Engineer: A tyrosine sits among lysines on one helix of our target, the phage derived protein Gp49-like (DUF891) from Eubacteriales. The target sequence is: MLLKQIYTYCNESGVSQVLEFLKHSDDKIKKKFKYQLNILVAENRILCEPHVKHFIIERYRMFYEFRIKISKKIVRIIFCERDDNIVLLHAFYKHDKRDTEKALECALKIYEHLENDSLLPFQYLCEVMLK

The starting design, an 88-residue minibinder, is: MTPQEVIELVEEYAEMPEEILELIEILKQELAKATDPADRQSLEAAVDFLELTKDIDPSMEDPDDGGEPFTLASEIRFLARYLKMIAQ

Predicted starting complex, target first:
């Protein structure tokens, strides 16, 4: 079985918006994310609805949305694939479709200049942060 | 209860997701008496995941969501996939 590696984008200051988002999210969101991510990686199944959605609109067809719904909160994490690995780009709380459109444009700016040295291995951080 | 038995029970309740609280109670009773580490791992994961899942508000719609909806049934089926992964 080929295991995918997970990375998160870090800006020029070394800060990962996704990691900071999850660090400040409540424990239920962190736990749910951990369970869903572990299956996504282990099964090598990137397109597994309802937990992952692939955007069909041409402008955003490189992006996927990791979907978490728990209690009254809707969390989304935009990601793409790079060299058969997963790269987490941007996380947000979704209240309406304008939140998604804003997140996709943010992710697109990151994607257009995405370089290997801006990637932090996420899998180790997830195990430490979420256990 | 063995990991395979936990998987089969969870899959059965995916067909009757309205009984999720009954499923949780059964698994908690089995966890309380389980001693084998693999049995406990499967039971603990199942209970923890279902406790998170029972709070999904089915009346809360995800705005402009073009994908498949989250349901109790889909979440219970997802748990079965997770349990199969850790039982390997």

Analyst: That tyrosine is the target's Y35. The binder's third and fourth helices lie against its helix, and the loop between them reaches the target's strands. Every structure and binding effect here is computed, not measured. Each mutant is compared with the parent, the best design so far.

Engineer: Do P to Y at position 63, D to Q at 64 and F to Y at 70, all in that loop, cost us any binding?

Analyst: No, predicted binding holds, and the parent stays. Y63 and Q64 give up the hold on target K94, while Y70 adds hydrogen bonds to target K32 and Q36. Losses and gains may cancel.

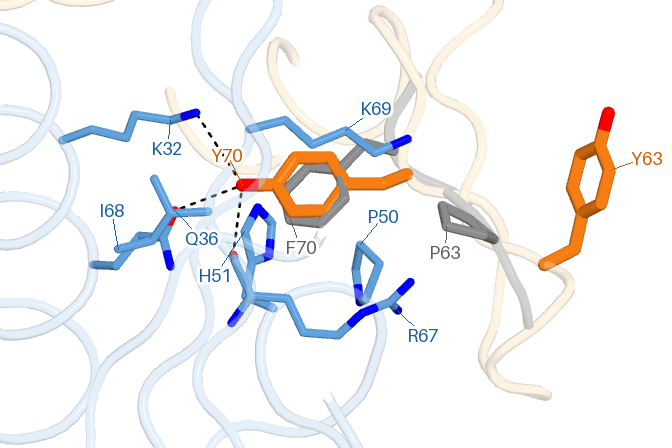
F to Y at 70 and P to Y at 63, with target K32, Q36, H51 and R67; old side chains are gray, new ones orange and target residues blue. Dashes in these pictures mark polar contacts in a single prediction; the description keeps to bonds found in a majority of the models.

Engineer: Is binding enhanced by L to I at position 52, in the third helix?

Analyst: No, it is predicted to be essentially unaltered. Isoleucine loses target Y35 but still rests against K28, K31 and I70, so either greasy isomer seems to serve.

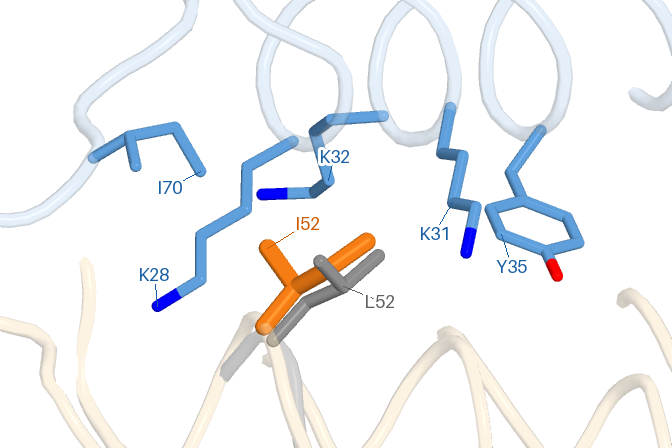
L to I at 52, with target K28, K31, Y35 and I70.

Engineer: State how E to R at position 75, in the fourth helix, alters the interaction.

Analyst: The predicted interaction is greatly diminished. E75 forms a salt bridge with target K32 and a hydrogen bond with H51. The mutant cannot be placed reliably, so repulsion between arginine and K32 is only a likely explanation.

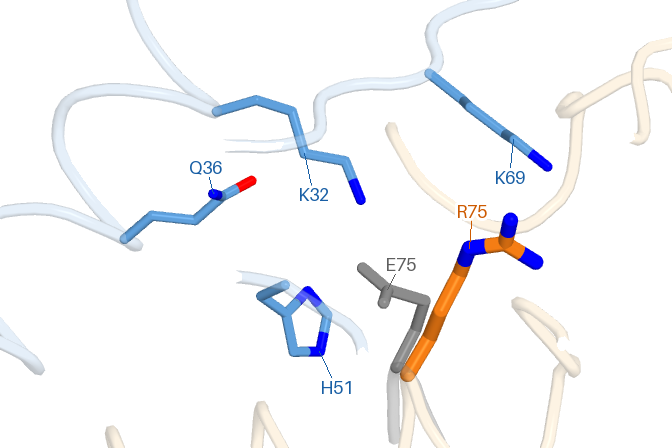
E to R at 75, with target K32, Q36, H51 and K69.

Engineer: Does F to L at position 70 cost us anything?

Analyst: No, it gains a great deal of predicted binding and becomes the parent. The ring touches target P50, H51, R67 and K69; leucine keeps H51 and R67. Binder L52 also reaches target K32, and binder I56 reaches K69, so the smaller side chain may let the binder settle better.

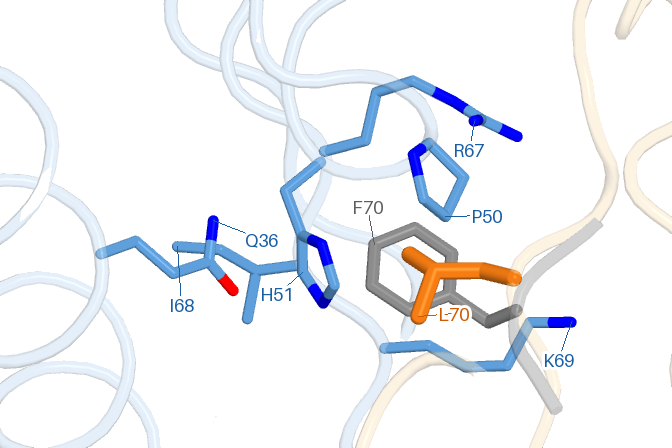
F to L at 70, with target P50, H51, R67 and K69.

Engineer: Is binding enhanced by F to Y at position 78, in the fourth helix?

Analyst: No, the prediction is about level, so F78 stays. Either ring lies against target Q36, I39 and H51. Tyrosine trades target Y35 for C48, and its hydroxyl brings no evident benefit.

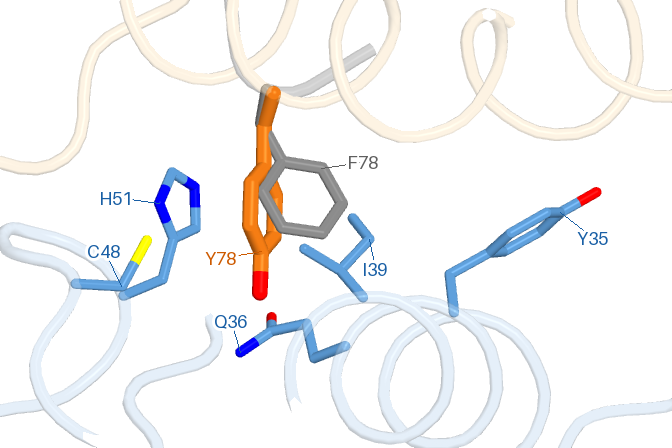
F to Y at 78, with target Y35, Q36, I39, C48 and H51.

Engineer: State how L to I at position 70 alters the interaction.

Analyst: It is diminished in the prediction. Isoleucine keeps target R67 and picks up P50 and K69, but leaves H51, and binder D62 loses its salt bridge to target K94. Branching next to the backbone may suit this loop poorly.

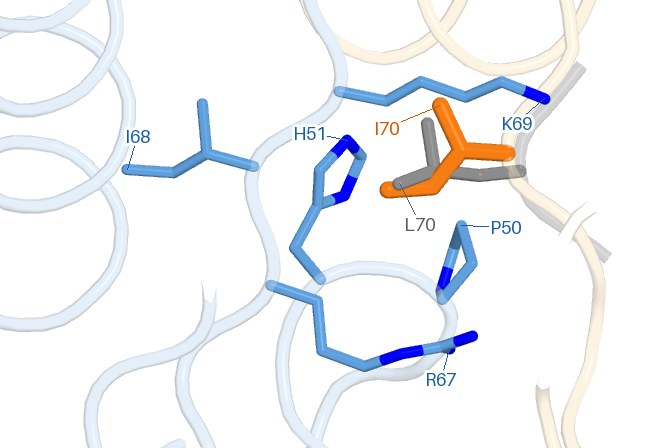
L to I at 70, with target P50, H51, R67 and K69.

Engineer: Do A to G at position 45, F to Y at 78 and R to Q at 81 cost us anything?

Analyst: Yes, predicted binding is lost. In the fourth helix, Q81 lacks the arginine's salt bridge to target E43 and its contact with I39. G45 only grazes target Y35, as alanine does, but could loosen the third helix. Y78 alone is neutral, which points to the other mutations or the combination.

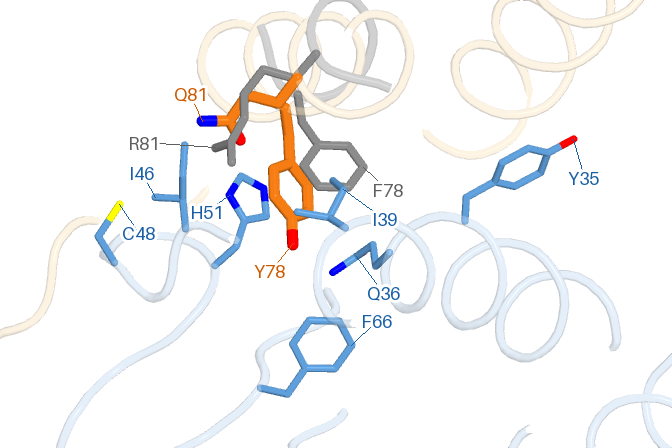
F to Y at 78 and R to Q at 81, with target Y35, Q36, I39 and H51.

Engineer: Is binding enhanced by E to F at position 68, in the loop?

Analyst: No, it is predicted to be diminished. Phenylalanine removes a like-charge pairing with target E49 and still touches E49 and P50, but the backbone hydrogen bond to E49 disappears. That bond may matter more than the repulsion.

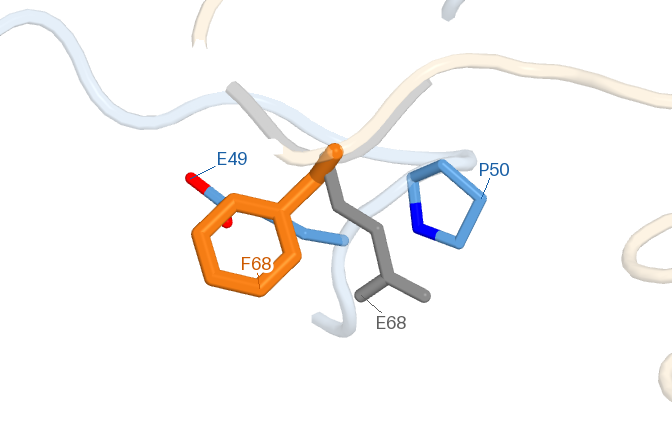
E to F at 68, with target E49 and P50.

Engineer: State how F to S at position 49, E to Q at 68 and P to G at 69 alter the interaction.

Analyst: The modelled interaction is sharply diminished. In the third helix, serine hydrogen-bonds to target Y35 but lacks the ring's contact with K32, and neighboring binder D48 loses its bonds to K31 and Y35. Q68 and G69 merely brush target R67, with the backbone hydrogen bonds at 68 gone. Helix and loop both suffer, so no single mutation takes the blame.

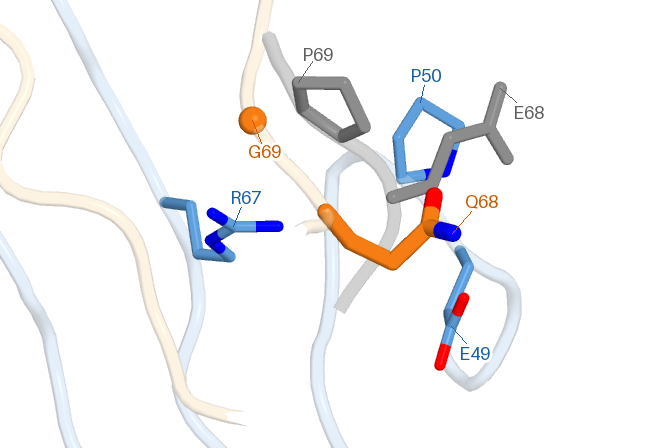
E to Q at 68 and P to G at 69, with target E49, P50 and R67.

Engineer: Does D to Y at position 48 cost us anything?

Analyst: Yes, much predicted binding is lost. Aspartate makes a salt bridge with target K31 and a hydrogen bond with Y35, whereas tyrosine just leans on them. Bulk apparently cannot replace the acid.

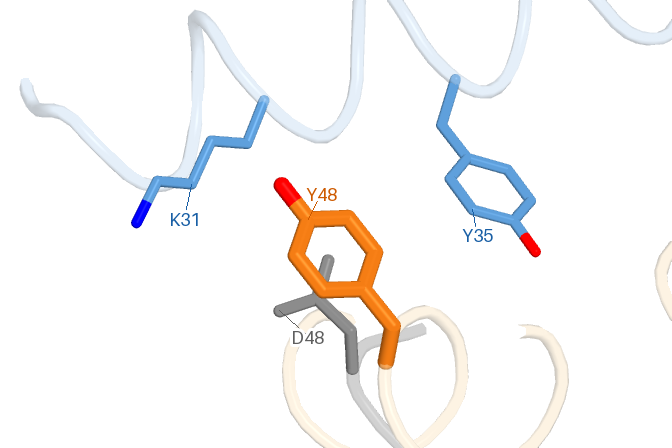
D to Y at 48, with target K31 and Y35.

Engineer: Is binding enhanced by L to S at position 52, E to P at 68 and P to K at 69?

Analyst: No, computed binding is diminished. Leucine spans target K28, K31, K32 and Y35, while serine reaches only K28. Proline, which has no amide hydrogen, loses the backbone bonds at 68, and position 69 stays marginal. Either loss could contribute.

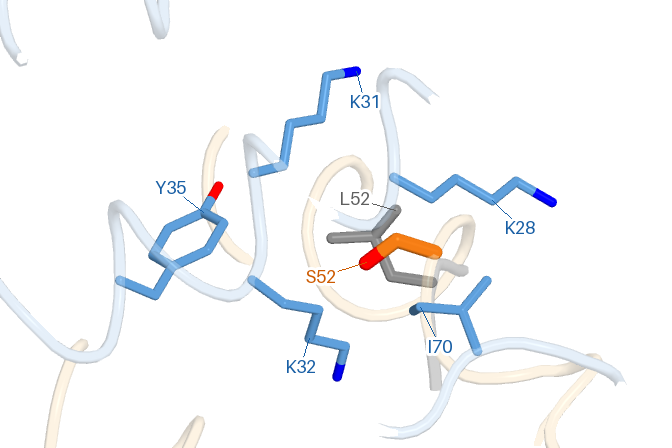
L to S at 52, with target K28, K31, K32 and Y35.

Engineer: State how D to V at position 64 alters the interaction.

Analyst: The predicted interaction is diminished. Aspartate pairs with target K94 and touches K97; valine meets K53 instead. Losing a charge in such basic surroundings is the likely cost, though the earlier mutant containing Q64 holds level with other changes present.

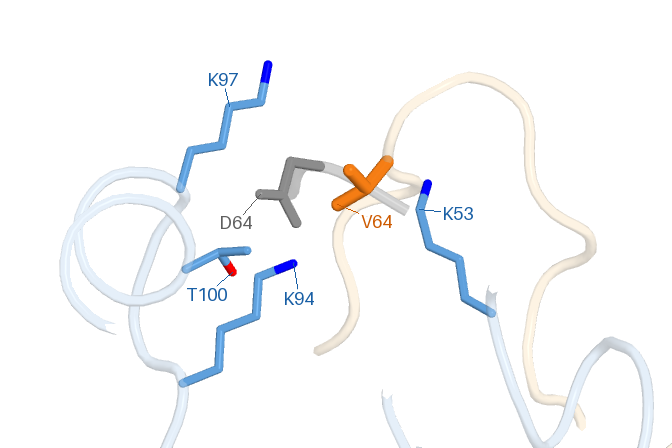
D to V at 64, with target K53, K94 and K97.

Engineer: Does D to W at position 57, in the loop, cost us anything?

Analyst: Yes, predicted binding falls. Aspartate only skims target S71 and K72, and tryptophan finds no lasting partner. Binder L52 loses target K32, but the contacts don't clearly explain the drop.

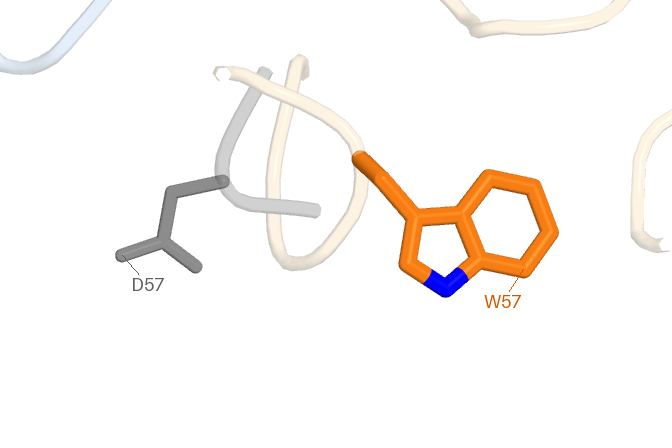
D to W at 57, with the old binder laid onto the new pose and no target residue near enough to draw.

Engineer: Is binding enhanced by D to E at position 48?

Analyst: Yes, it is enhanced in the prediction, and this mutant becomes the parent. Glutamate keeps the salt bridge to target K31 and the hydrogen bond to Y35, and now also lies against that ring. The extra methylene seems to add packing without sacrificing charge.

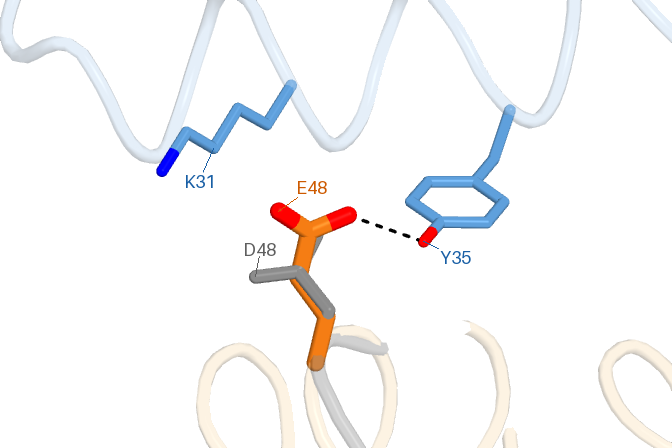
D to E at 48, with target K31 and Y35.

Engineer: State how E to R at position 19, L to I at 52 and T to V at 53 alter the interaction.

Analyst: The predicted interaction is enhanced, and all three carry forward. I52 adds target Y35 to the leucine's contacts with K28, K31 and K32. V53 replaces a hydrogen bond to K32 with nonpolar contact, plausibly along the lysine's carbon chain. Loop position 19 stays off the interface. I52 alone is neutral in the starting design, and none of the three can be credited individually.

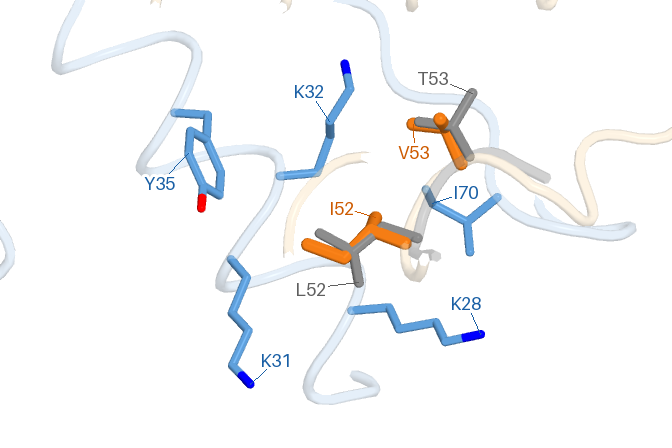
L to I at 52 and T to V at 53, with target K28, K31, K32 and Y35.

Engineer: Does E to D at position 51, in the third helix, cost us anything?

Analyst: No cost is predicted, nor any gain, so E51 stays. Its hydrogen bond to target K28 comes from the backbone, which probably makes side-chain length unimportant.

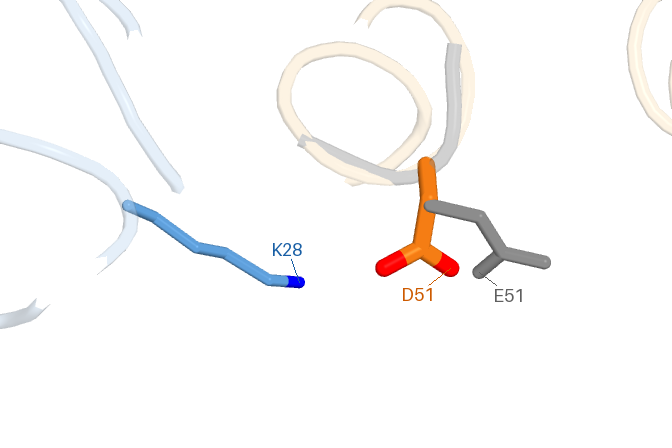
E to D at 51, with target K28.

Engineer: Is binding enhanced by I to V at position 56, in the loop?

Analyst: No, modelled binding is essentially unaltered. Both side chains touch target K69, so the extra carbon looks dispensable.

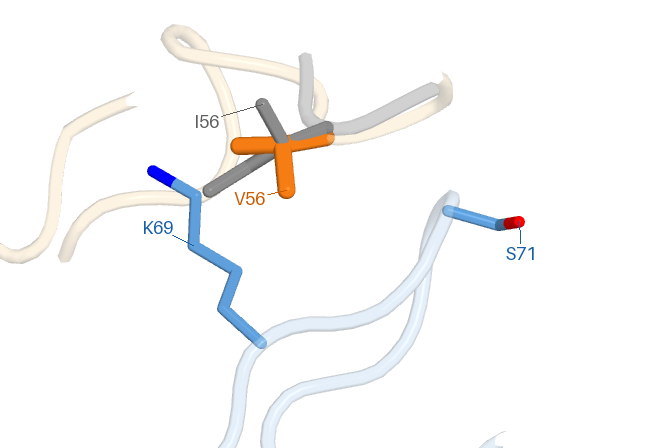
I to V at 56, with target K69 and S71.

Engineer: State how L to M at position 70 alters the interaction.

Analyst: It leaves the predicted interaction about the same, and L70 stays. Methionine keeps target P50, H51 and R67, dropping I68. Like leucine, it is aliphatic and unbranched next to the backbone, which may be what this spot prefers.

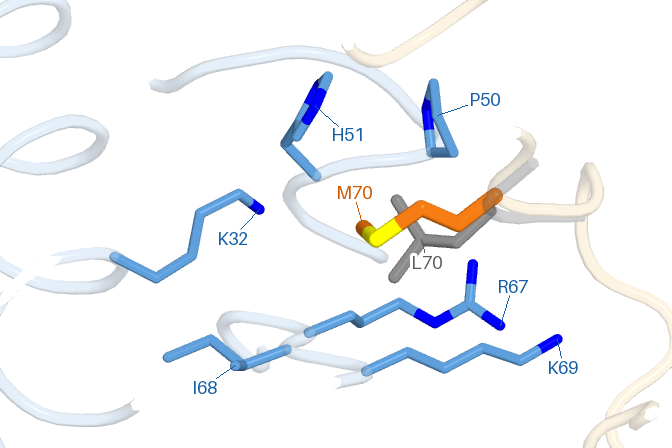
L to M at 70, with target P50, H51, R67 and I68.

Engineer: Do I to Q at position 52, M to Y at 60 and Y to V at 82 cost us anything?

Analyst: Yes, the predicted loss is large. Q52 lets go of target K32 and Y35. In the loop, Y60 keeps target I74 but loses K72 and K69, including the backbone hydrogen bond. V82, in the fourth helix, still touches target Y35 and I39. The damage cannot be apportioned among them.

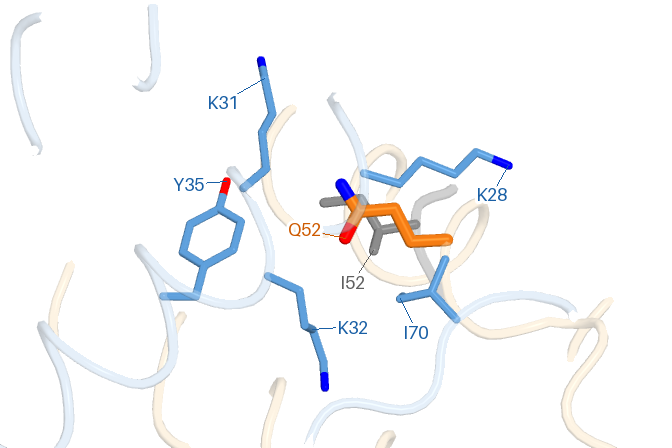
I to Q at 52, with target K28, K31, K32 and Y35.

Engineer: Which design is best overall?

Analyst: The one with E to R at 19, D to E at 48, L to I at 52, T to V at 53 and F to L at 70. It is predicted to bind far better than the start, with a confidently modelled interface. Its sequence is: MTPQEVIELVEEYAEMPERILELIEILKQELAKATDPADRQSLEAAVEFLEIVKDIDPSMEDPDDGGEPLTLASEIRFLARYLKMIAQ

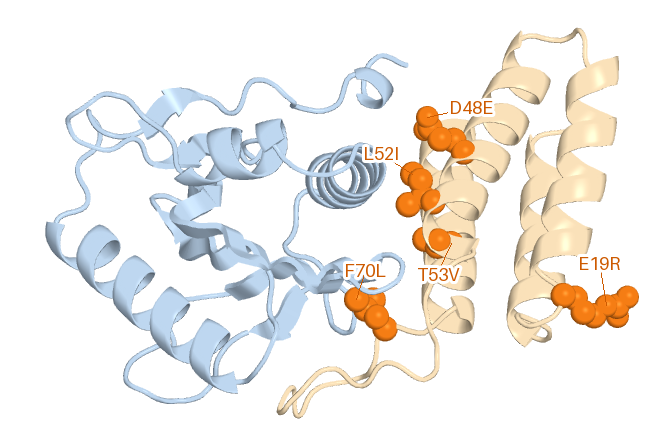
The final complex, with the target pale blue, the binder pale orange and side chains that differ from the start as orange spheres.

Engineer: What does this target want from a binder?

Analyst: The predictions favor acids facing its basic residues: glutamate at binder position 48 for target K31 and Y35, glutamate at 75 for K32, and aspartate at 64 for K94. Binder D62 and D65 pair with target R67 and R76, though neither is varied.

They also favor nonpolar cover around the target's Y35 helix, from binder F49, leucine or isoleucine at 52, V53 and an aromatic at 78, with Y82 and M85 alongside and R81 pairing with target E43. Some of that rests only on contacts or combined mutations. In the loop, they favor leucine or methionine at 70 and intact backbone hydrogen bonds at 60 and 68.

They disfavor arginine at 75, tyrosine at 48, valine at 64, tryptophan at 57, phenylalanine at 68, phenylalanine or isoleucine at 70 and, less certainly, polar side chains at 52.